How does a small protein grip a helical surface where greasy side chains sit among charged ones? It has to cover the hydrocarbon without stranding a charge away from water or a partner. That is the problem posed by this site on a hemerythrin-like domain-containing protein from Clostridium.

The target's sequence: MKIDNLLRQHREIYKDLDKIKKLISNSDFENYYTEFSRDLSLLSGKLQIHLNTEDKFLYPALLKKEDLKEKTQKYIIEIKNLFNDFTEYKNKFNTKSKLMNYDETFIKKETIYMIKQIESRMIKEEGDIYELC

The starting design, a 66-residue minibinder: MSRRREILEALLRLAERYWDTLDEDDEEEFEAFERLSEAVTELFAQPNPTPEELDRFEEIVERLAQ

Backbone model:
Amino acid sequence: MKIDNLLRQHREIYKDLDKIKKLISNSDFENYYTEFSRDLSLLSGKLQIHLNTEDKFLYPALLKKEDLKEKTQKYIIEIKNLFNDFTEYKNKFNTKSKLMNYDETFIKKETIYMIKQIESRMIKEEGDIYELC
Amino acid sequence: MSRRREILEALLRLAERYWDTLDEDDEEEFEAFERLSEAVTELFAQPNPTPEELDRFEEIVERLAQ
């Protein structure tokens, strides 16, 4: 598995996260709910593909290295928990109809939190996990 | 390589191709990418799919590989 493909996927995910940041920064954010829910669905699809790529090629290779086994297991648990949190988040907001059920400030706050968690994990992957290959 | 692994690899490669060329404003491409990402996730979560299930995943590959 080439780490370059995983890094390219990260770059595309950062772009999607930046688009979402821009949408929630609008003072008239409610006018963008359809676009926001669509961008969230695209982000979800890209995250699913990215994680499945790592689960298939990255983590099995790292688990075979005895000195990395415990560290790798910890990273797998962390990303599994993050993905569960993201899934709960996404399911609240992935249609305009659902978004209309929530206070706009709540949507923005939850979105900012999830973006920070995703970015923090991707930075850890770039600076630590991918270096172990 | 098992049939499951072959289909999973085909789904993943196809999903990556759609990702690389995705026009986010094109509804057909958007729906296709969502379908592929769901199929990858579903098959990855099923270690022992039935032949009938594999037929359905393979049909997704064939339809979207056009």
């Amino acid at each position: 598995m080439k780490i370059d493909n995983l890094l390219r996927q990260h770059r595309e995910i950062y772009k999607d996260l930046d688009k979402i940041k821009k949408l929630i920064s609008n003072s008239d954010f409610e006018n963008y709910y359809t676009e926001f829910s669509r961008d969230l669905s695209l982000l979800s699809g890209k995250l699913q593909i990215h994680l499945n790529t790592e689960d298939k090629f990255l983590y099995p290779a790292l688990l075979k290295k005895e000195d990395l086994k415990e560290k790798t297991q910890k990273y797998i648990i962390e990303i599994k928990n993050l993905f569960n949190d993201f899934t709960e988040y996404k399911n609240k907001f992935n249609t305009k109809s659902k978004l209309m059920n929530y206070d706009e400030t709540f949507i923005k706050k939850e979105t900012i939190y999830m973006i920070k968690q995703i970015e923090s994990r991707m930075i850890k992957e770039e600076g630590d996990i991918y270096e172990l290959c | 390589m098992s049939r499951r692994r072959e289909i999973l690899e085909a789904l993943l490669r196809l999903a990556e191709r759609y990702w690389d060329t995705l026009d986010e404003d094109d509804e057909e491409e958007f729906e296709a990418f969502e379908r592929l990402s769901e199929a990858v996730t579903e098959l990855f979560a099923q270690p022992n799919p039935t032949p009938e299930e594999l037929d359905r995943f393979e049909e997704i590959v064939e339809r979207l590989a056009q």

Each step makes one or two swaps in the parent, the best binder so far. Nothing here is measured: the structures are computed, and each effect on binding is a judgment drawn from how a model rates the interface.

## Step 1: R5W and F33T

What happens when R5W in the binder's first helix joins F33T in its second?

Prediction: The pair is harmful, and the model cannot place the binder reliably. In the parent, Arg5 has no steady partner, while Phe33 lies against the target's Leu42, Gly45, Lys46 and Ile49. Threonine probably covers too little of that patch, though the tryptophan may share the blame.

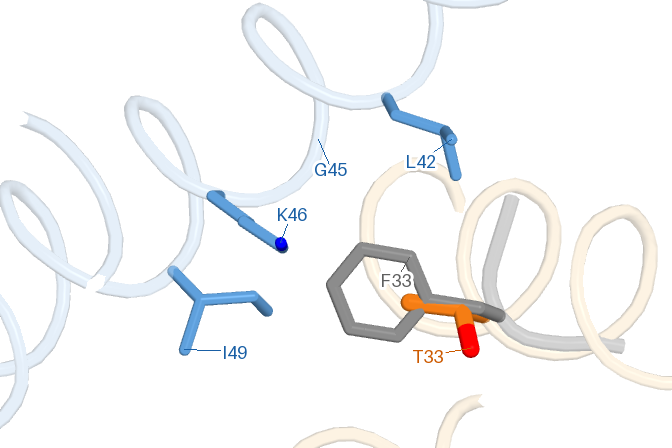
F33T beside target Leu42, Gly45, Lys46 and Ile49, with the old side chain gray, the new one orange and the target's residues blue. These views use one predicted model apiece and draw its polar contacts as dashes; a bond that most other predictions lack is treated as absent in the text.

## Step 2: L22Y

How does L22Y fare in the loop between those helices?

Prediction: Affinity is expected to be lower. The binder's Leu22 only grazes target Leu42, yet with tyrosine there is no dependable binding position. The larger, stiffer side chain may fit the loop poorly.

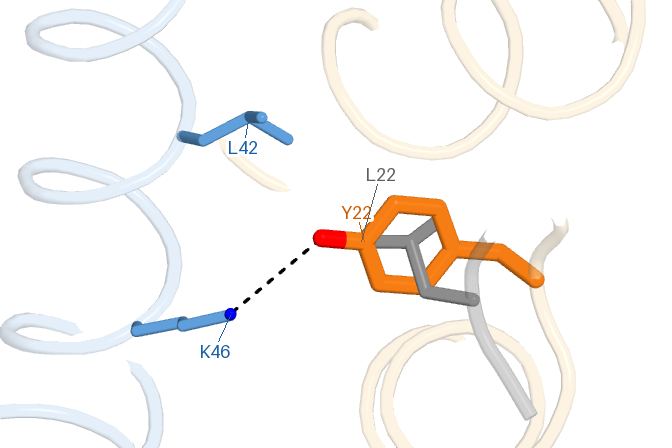
L22Y near target Leu42 and Lys46.

## Step 3: L22M

What about L22M at the same spot?

Prediction: This is a better predicted binder, and it becomes the parent. Met22 brushes target Leu42 just as leucine does, so the contacts do not explain the gain. A flexible, unbranched chain may simply settle more easily here.

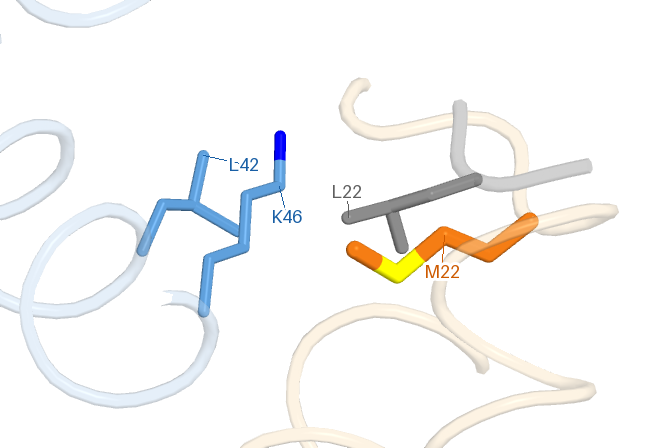
L22M near target Leu42 and Lys46.

## Step 4: S37G

What does removing a second-helix side chain with S37G do?

Prediction: It brings a predicted loss. The binder's Ser37 lightly meets target Gly45, Gln48 and Ile49, and glycine no longer reaches Gly45. Glycine also tends to loosen helices, which could add to the cost.

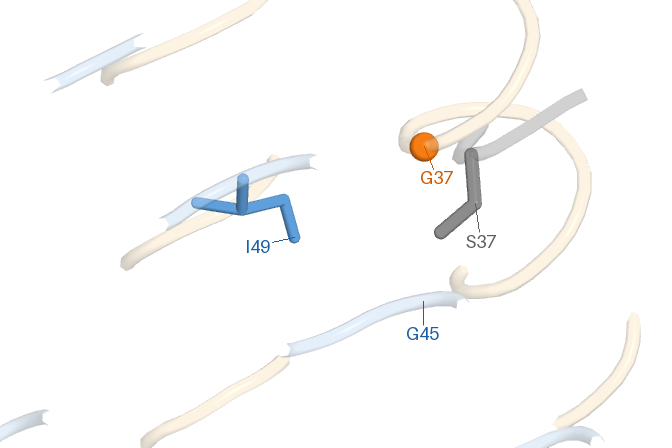
S37G opposite target Gly45 and Ile49.

## Step 5: A15G and F33V

What if A15G and F33V shrink a side chain on each helix?

Prediction: The pair is very damaging, leaving the binder's placement uncertain. In the parent, Ala15 and Phe33 both rest against target Ile49. Trimming both plausibly uncovers that hydrophobic side chain, but their effects cannot be separated.

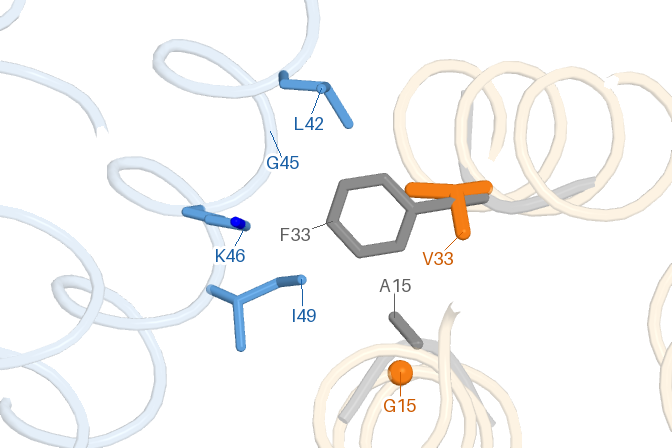
F33V and A15G with target Leu42, Gly45, Lys46 and Ile49.

## Step 6: E16H and E24L

How does the binder respond when E16H and E24L remove two negative charges?

Prediction: It is a poorer predicted binder. On the first helix, His16 keeps glutamate's hydrogen bond to target Thr53 and adds contact with target Ile49, while binder Glu34 gains a hydrogen bond to target Ser41. In the loop, Leu24 retains a backbone hydrogen bond to target Arg38 and contact with target Leu42. It escapes the like charge of target Asp16 but gives up salt bridges to target Lys19 and Lys46, which may outweigh the additions.

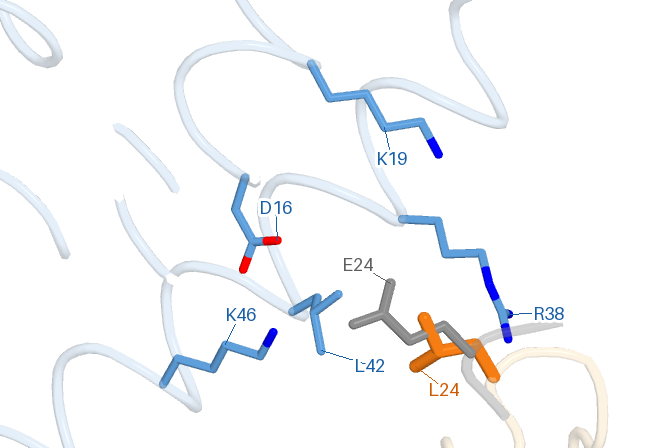
E24L among target Asp16, Lys19, Arg38, Leu42 and Lys46.

## Step 7: E9K

What follows from reversing a first-helix charge with E9K?

Prediction: Modelled affinity is lower. The binder's Glu9 lies against target Lys56, whereas Lys9 hardly reaches it. Repulsion between the lysines is a likely reason.

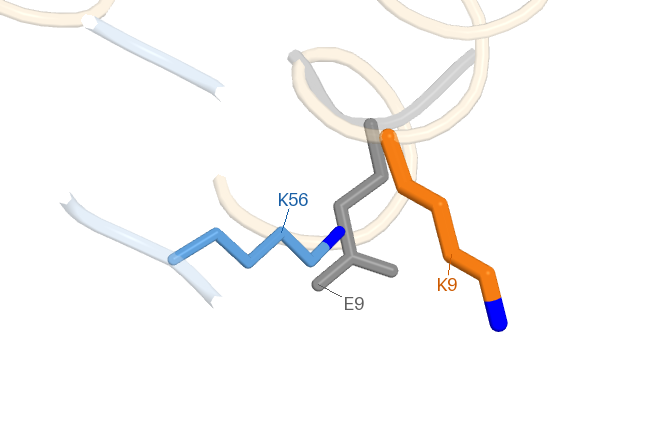
E9K beside target Lys56.

## Step 8: E24Y and F30D

What if the loop takes a ring through E24Y, and the second helix an acid through F30D?

Prediction: The result is a large predicted loss, with no trustworthy bound arrangement. Tyrosine cannot make the salt bridges of the parent's Glu24. Aspartate, meanwhile, puts a charge where the parent's Phe30 covers target Arg38 and the greasy Leu42. Either change could unsettle this end of the interface.

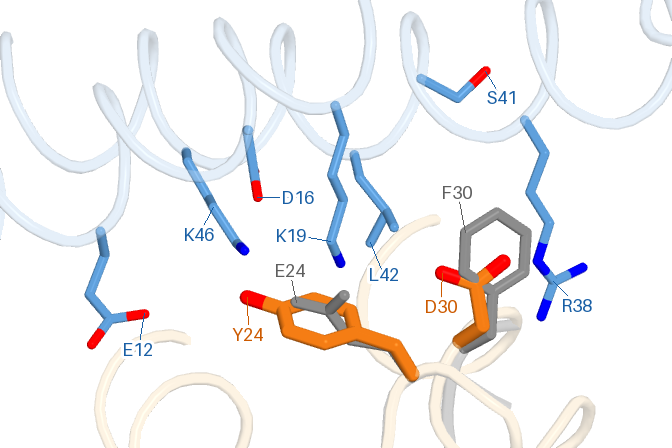
E24Y and F30D with target residues including Lys19, Arg38, Leu42 and Lys46.

## Step 9: E9Y

How does an uncharged aromatic swap, E9Y, do?

Prediction: It is predicted to be harmless but no better, so the parent keeps Glu9. Tyr9 also leans on target Lys56, and binder Leu12 picks up contact with target Ile49. Together with E9K, this suggests that the position can do without a negative charge but dislikes a positive one.

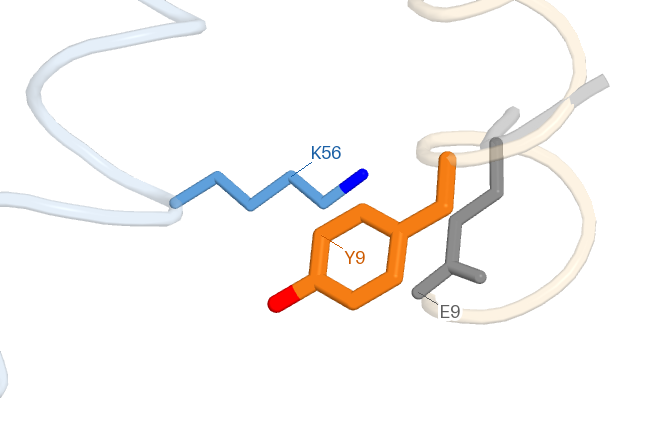
E9Y beside target Lys56.

## Step 10: E27D and F33I

What comes of E27D and F33I, which keep one second-helix residue acidic and another hydrophobic?

Prediction: Expected affinity is far lower, and the model finds no convincing fit. The parent's Glu27 forms a salt bridge with target Arg38, which the shorter aspartate may struggle to reach. Branched isoleucine may also be a poor substitute for a flat ring over target Gly45.

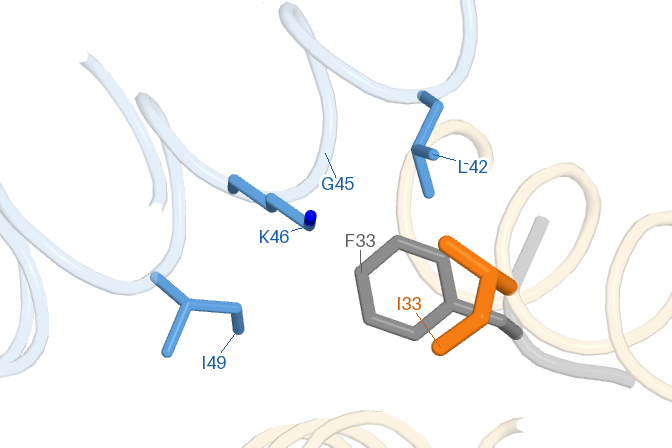
F33I against target Leu42, Gly45, Lys46 and Ile49.

## Step 11: F30Q

What does the polar swap F30Q do on its own?

Prediction: It is harmful to modelled binding. The binder's Phe30 rests on target Arg38 and Leu42, but Gln30 finds no lasting partner, and the binder shifts. Its Glu24 loses contact with target Lys19, Arg38 and Leu42 and nears the like charge of target Glu12. New contacts, from binder Trp19 to target His50 and from binder Glu34 to target Arg38, apparently do not compensate.

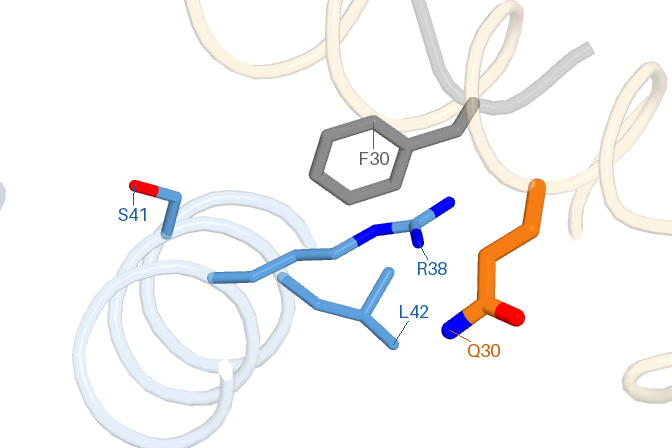
F30Q near target Arg38, Ser41 and Leu42.

## Step 12: E16S and F33T

How do two small hydroxyl side chains, from E16S and F33T, perform?

Prediction: This is a much poorer predicted binder, with no settled position on the target. Serine may be too short for the hydrogen bond that binder Glu16 makes to target Thr53. Losing the binder's Phe33 ring is again a suspect, though not an isolated one.

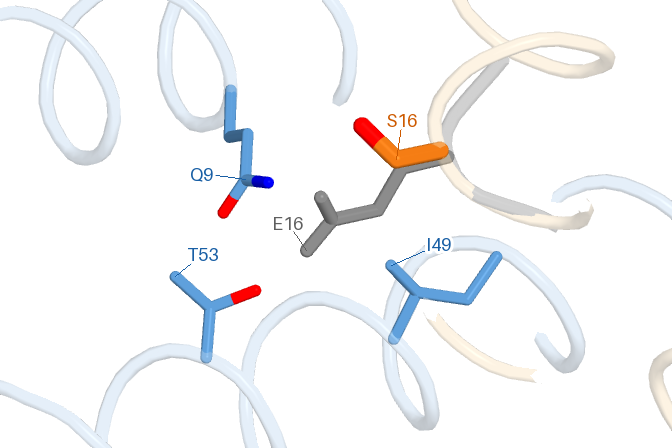
E16S near target Gln9, Ile49 and Thr53.

## Step 13: W19R and E27R

What happens when W19R and E27R put an arginine on each helix?

Prediction: The swaps are highly damaging, and the modelled complex becomes unreliable. The parent's Trp19 spans two target helices, touching Gln9, Glu12 and Ile13 on one and Lys46 and Ile49 on the other. Arginine probably cannot replace that broad ring, and E27R turns a salt bridge with target Arg38 into likely repulsion.

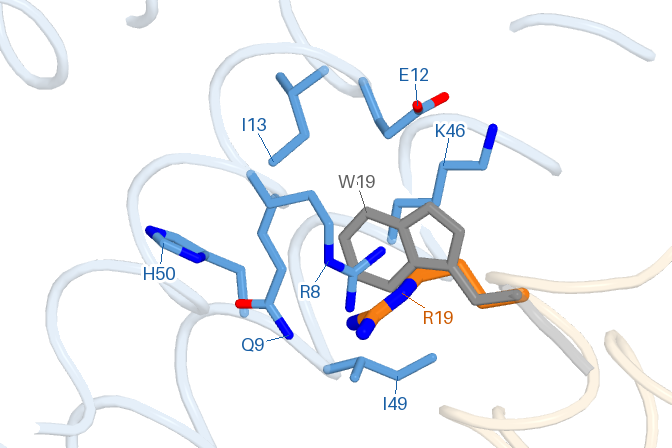
W19R with target residues including Gln9, Glu12, Ile13, Lys46 and Ile49.

## Step 14: F30K and F44M

What if F30K and F44M replace two rings on the second helix?

Prediction: The pair is helpful, and both swaps are carried forward. Binder Lys30 lies along target Arg38 despite their like charges, and binder Glu34 now forms a salt bridge with that arginine. Binder Met44 only skims target Gln48, whereas Phe44 sits against target Asn52.

There are costs: binder Glu16 loses its hydrogen bond to target Thr53, and binder Glu24 lets go of target Arg38 and Leu42. The new salt bridge also appears with the harmful F30Q, so the contacts do not fully explain the gain, and neither swap can claim it alone.

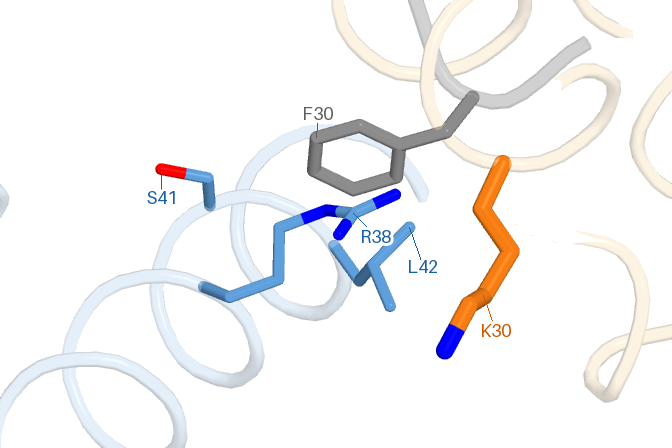
F30K near target Arg38, Ser41 and Leu42.

## Step 15: E27K and F33I

How does the new parent take E27K with F33I?

Prediction: Computed affinity falls sharply, and no clear binding mode remains. Lysine puts a positive charge where binder Glu27 pairs with target Arg38, while isoleucine removes the ring from the hydrophobic patch. Both may contribute.

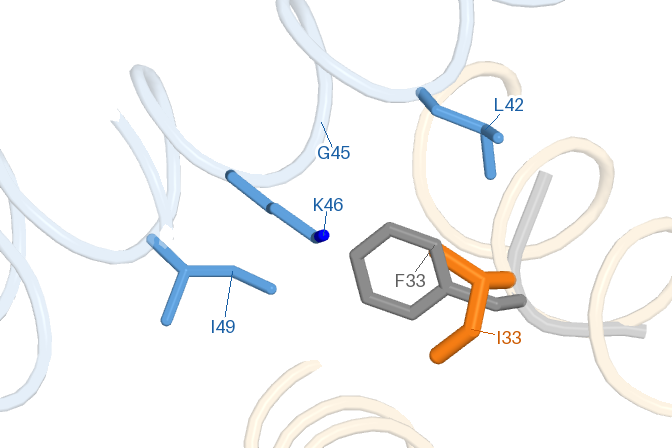
F33I beside target Leu42, Gly45, Lys46 and Ile49.

## Step 16: E24N and K30F

What if K30F restores the earlier ring while E24N removes a loop charge?

Prediction: Together they give a predicted loss. Binder Phe30 contacts target Arg38, Ser41 and Leu42. Binder Asn24 also touches that leucine and makes a backbone hydrogen bond to that arginine. However, the salt bridges from binder Glu24 to target Lys19 and Lys46 vanish, as does the one from binder Glu34 to target Arg38. Binder Arg5 also nears the like charge of target Lys56. The poorer charge pairing may outweigh the added packing.

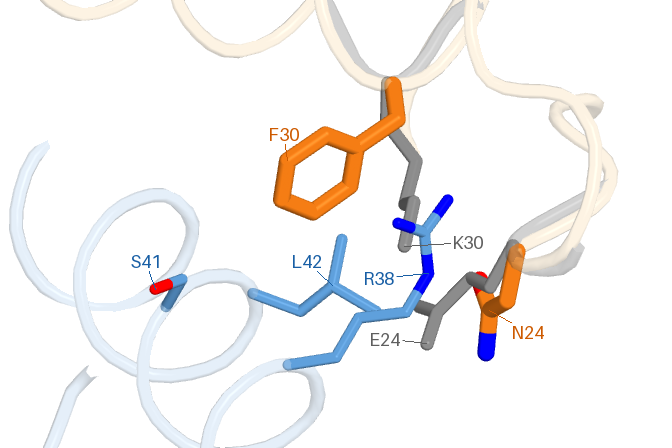
E24N and K30F with target Arg38, Ser41 and Leu42.

## Step 17: R5E and E16N

What do R5E and E16N do on the first helix?

Prediction: They are strongly advantageous, and both are kept. The parent's Glu16 sits only loosely against target Asn5, Gln9 and Ile49, whereas Asn16 makes a hydrogen bond to that glutamine. Binder position 5 has no steady contact before or after, though an acid there might suit target Lys56 from a distance.

Elsewhere, the binder's Glu9, Glu24 and Glu27 settle against target Lys56, Leu42 and Arg38, respectively. Binder Lys30 moves away from the like-charged target Arg38, and binder Leu12 leaves target Asn52. The gain could come from either swap or both.

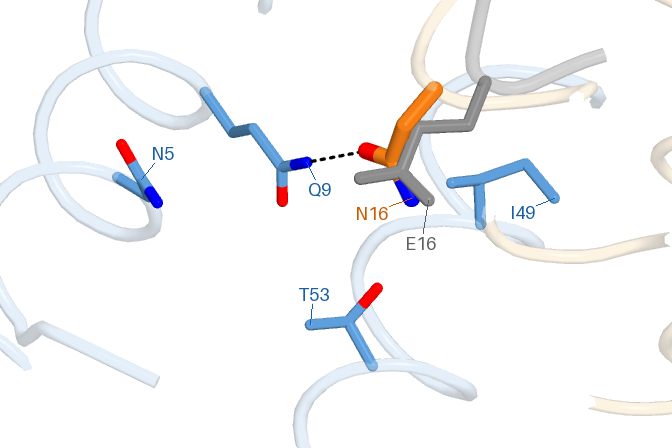
E16N among target Asn5, Gln9, Ile49 and Thr53.

## The resulting design

The best design is the one from step 17. It carries R5E, E16N, L22M, F30K and F44M, and its predicted affinity is far higher than at the start, with a confidently modelled interface.

Its sequence: MSRREEILEALLRLANRYWDTMDEDDEEEKEAFERLSEAVTELMAQPNPTPEELDRFEEIVERLAQ

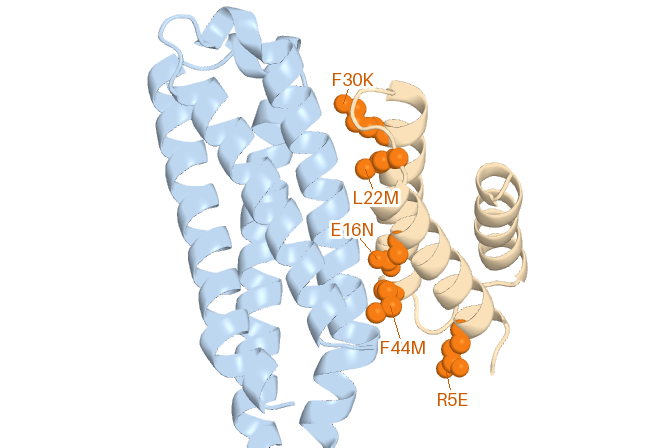
The whole final complex, with the target pale blue, the binder pale orange and the side chains that differ from the start as orange spheres.

## What this target wants

The predictions favor an aromatic center, with binder Phe33 over target Leu42, Gly45, Lys46 and Ile49, and binder Trp19 bridging two target helices. Every variant that replaces either ring fares worse, although each also carries a second swap. The binder's Leu12, Ala15, Ser37 and Val40 complete the cover around target Ile49.

Around that center, they favor acids facing the target's bases: binder Glu24 with target Lys46, Glu27 with target Arg38, and Glu9 with target Lys56, where tyrosine is also tolerated. Neutral polar groups supply hydrogen bonds, from binder Asn16 to target Gln9 and from binder Thr41 to target Gln48 and Asn52. At binder position 22, methionine is preferred to leucine. Position 30 seems to depend on its neighbors, accepting phenylalanine, or lysine alongside F44M.

The predictions argue against giving the binder lysine at 9, tyrosine at 22, glutamine at 30 or glycine at 37. With the caution that paired swaps require, they also argue against disturbing its glutamates at 24 and 27 or giving up the rings at 19 and 33.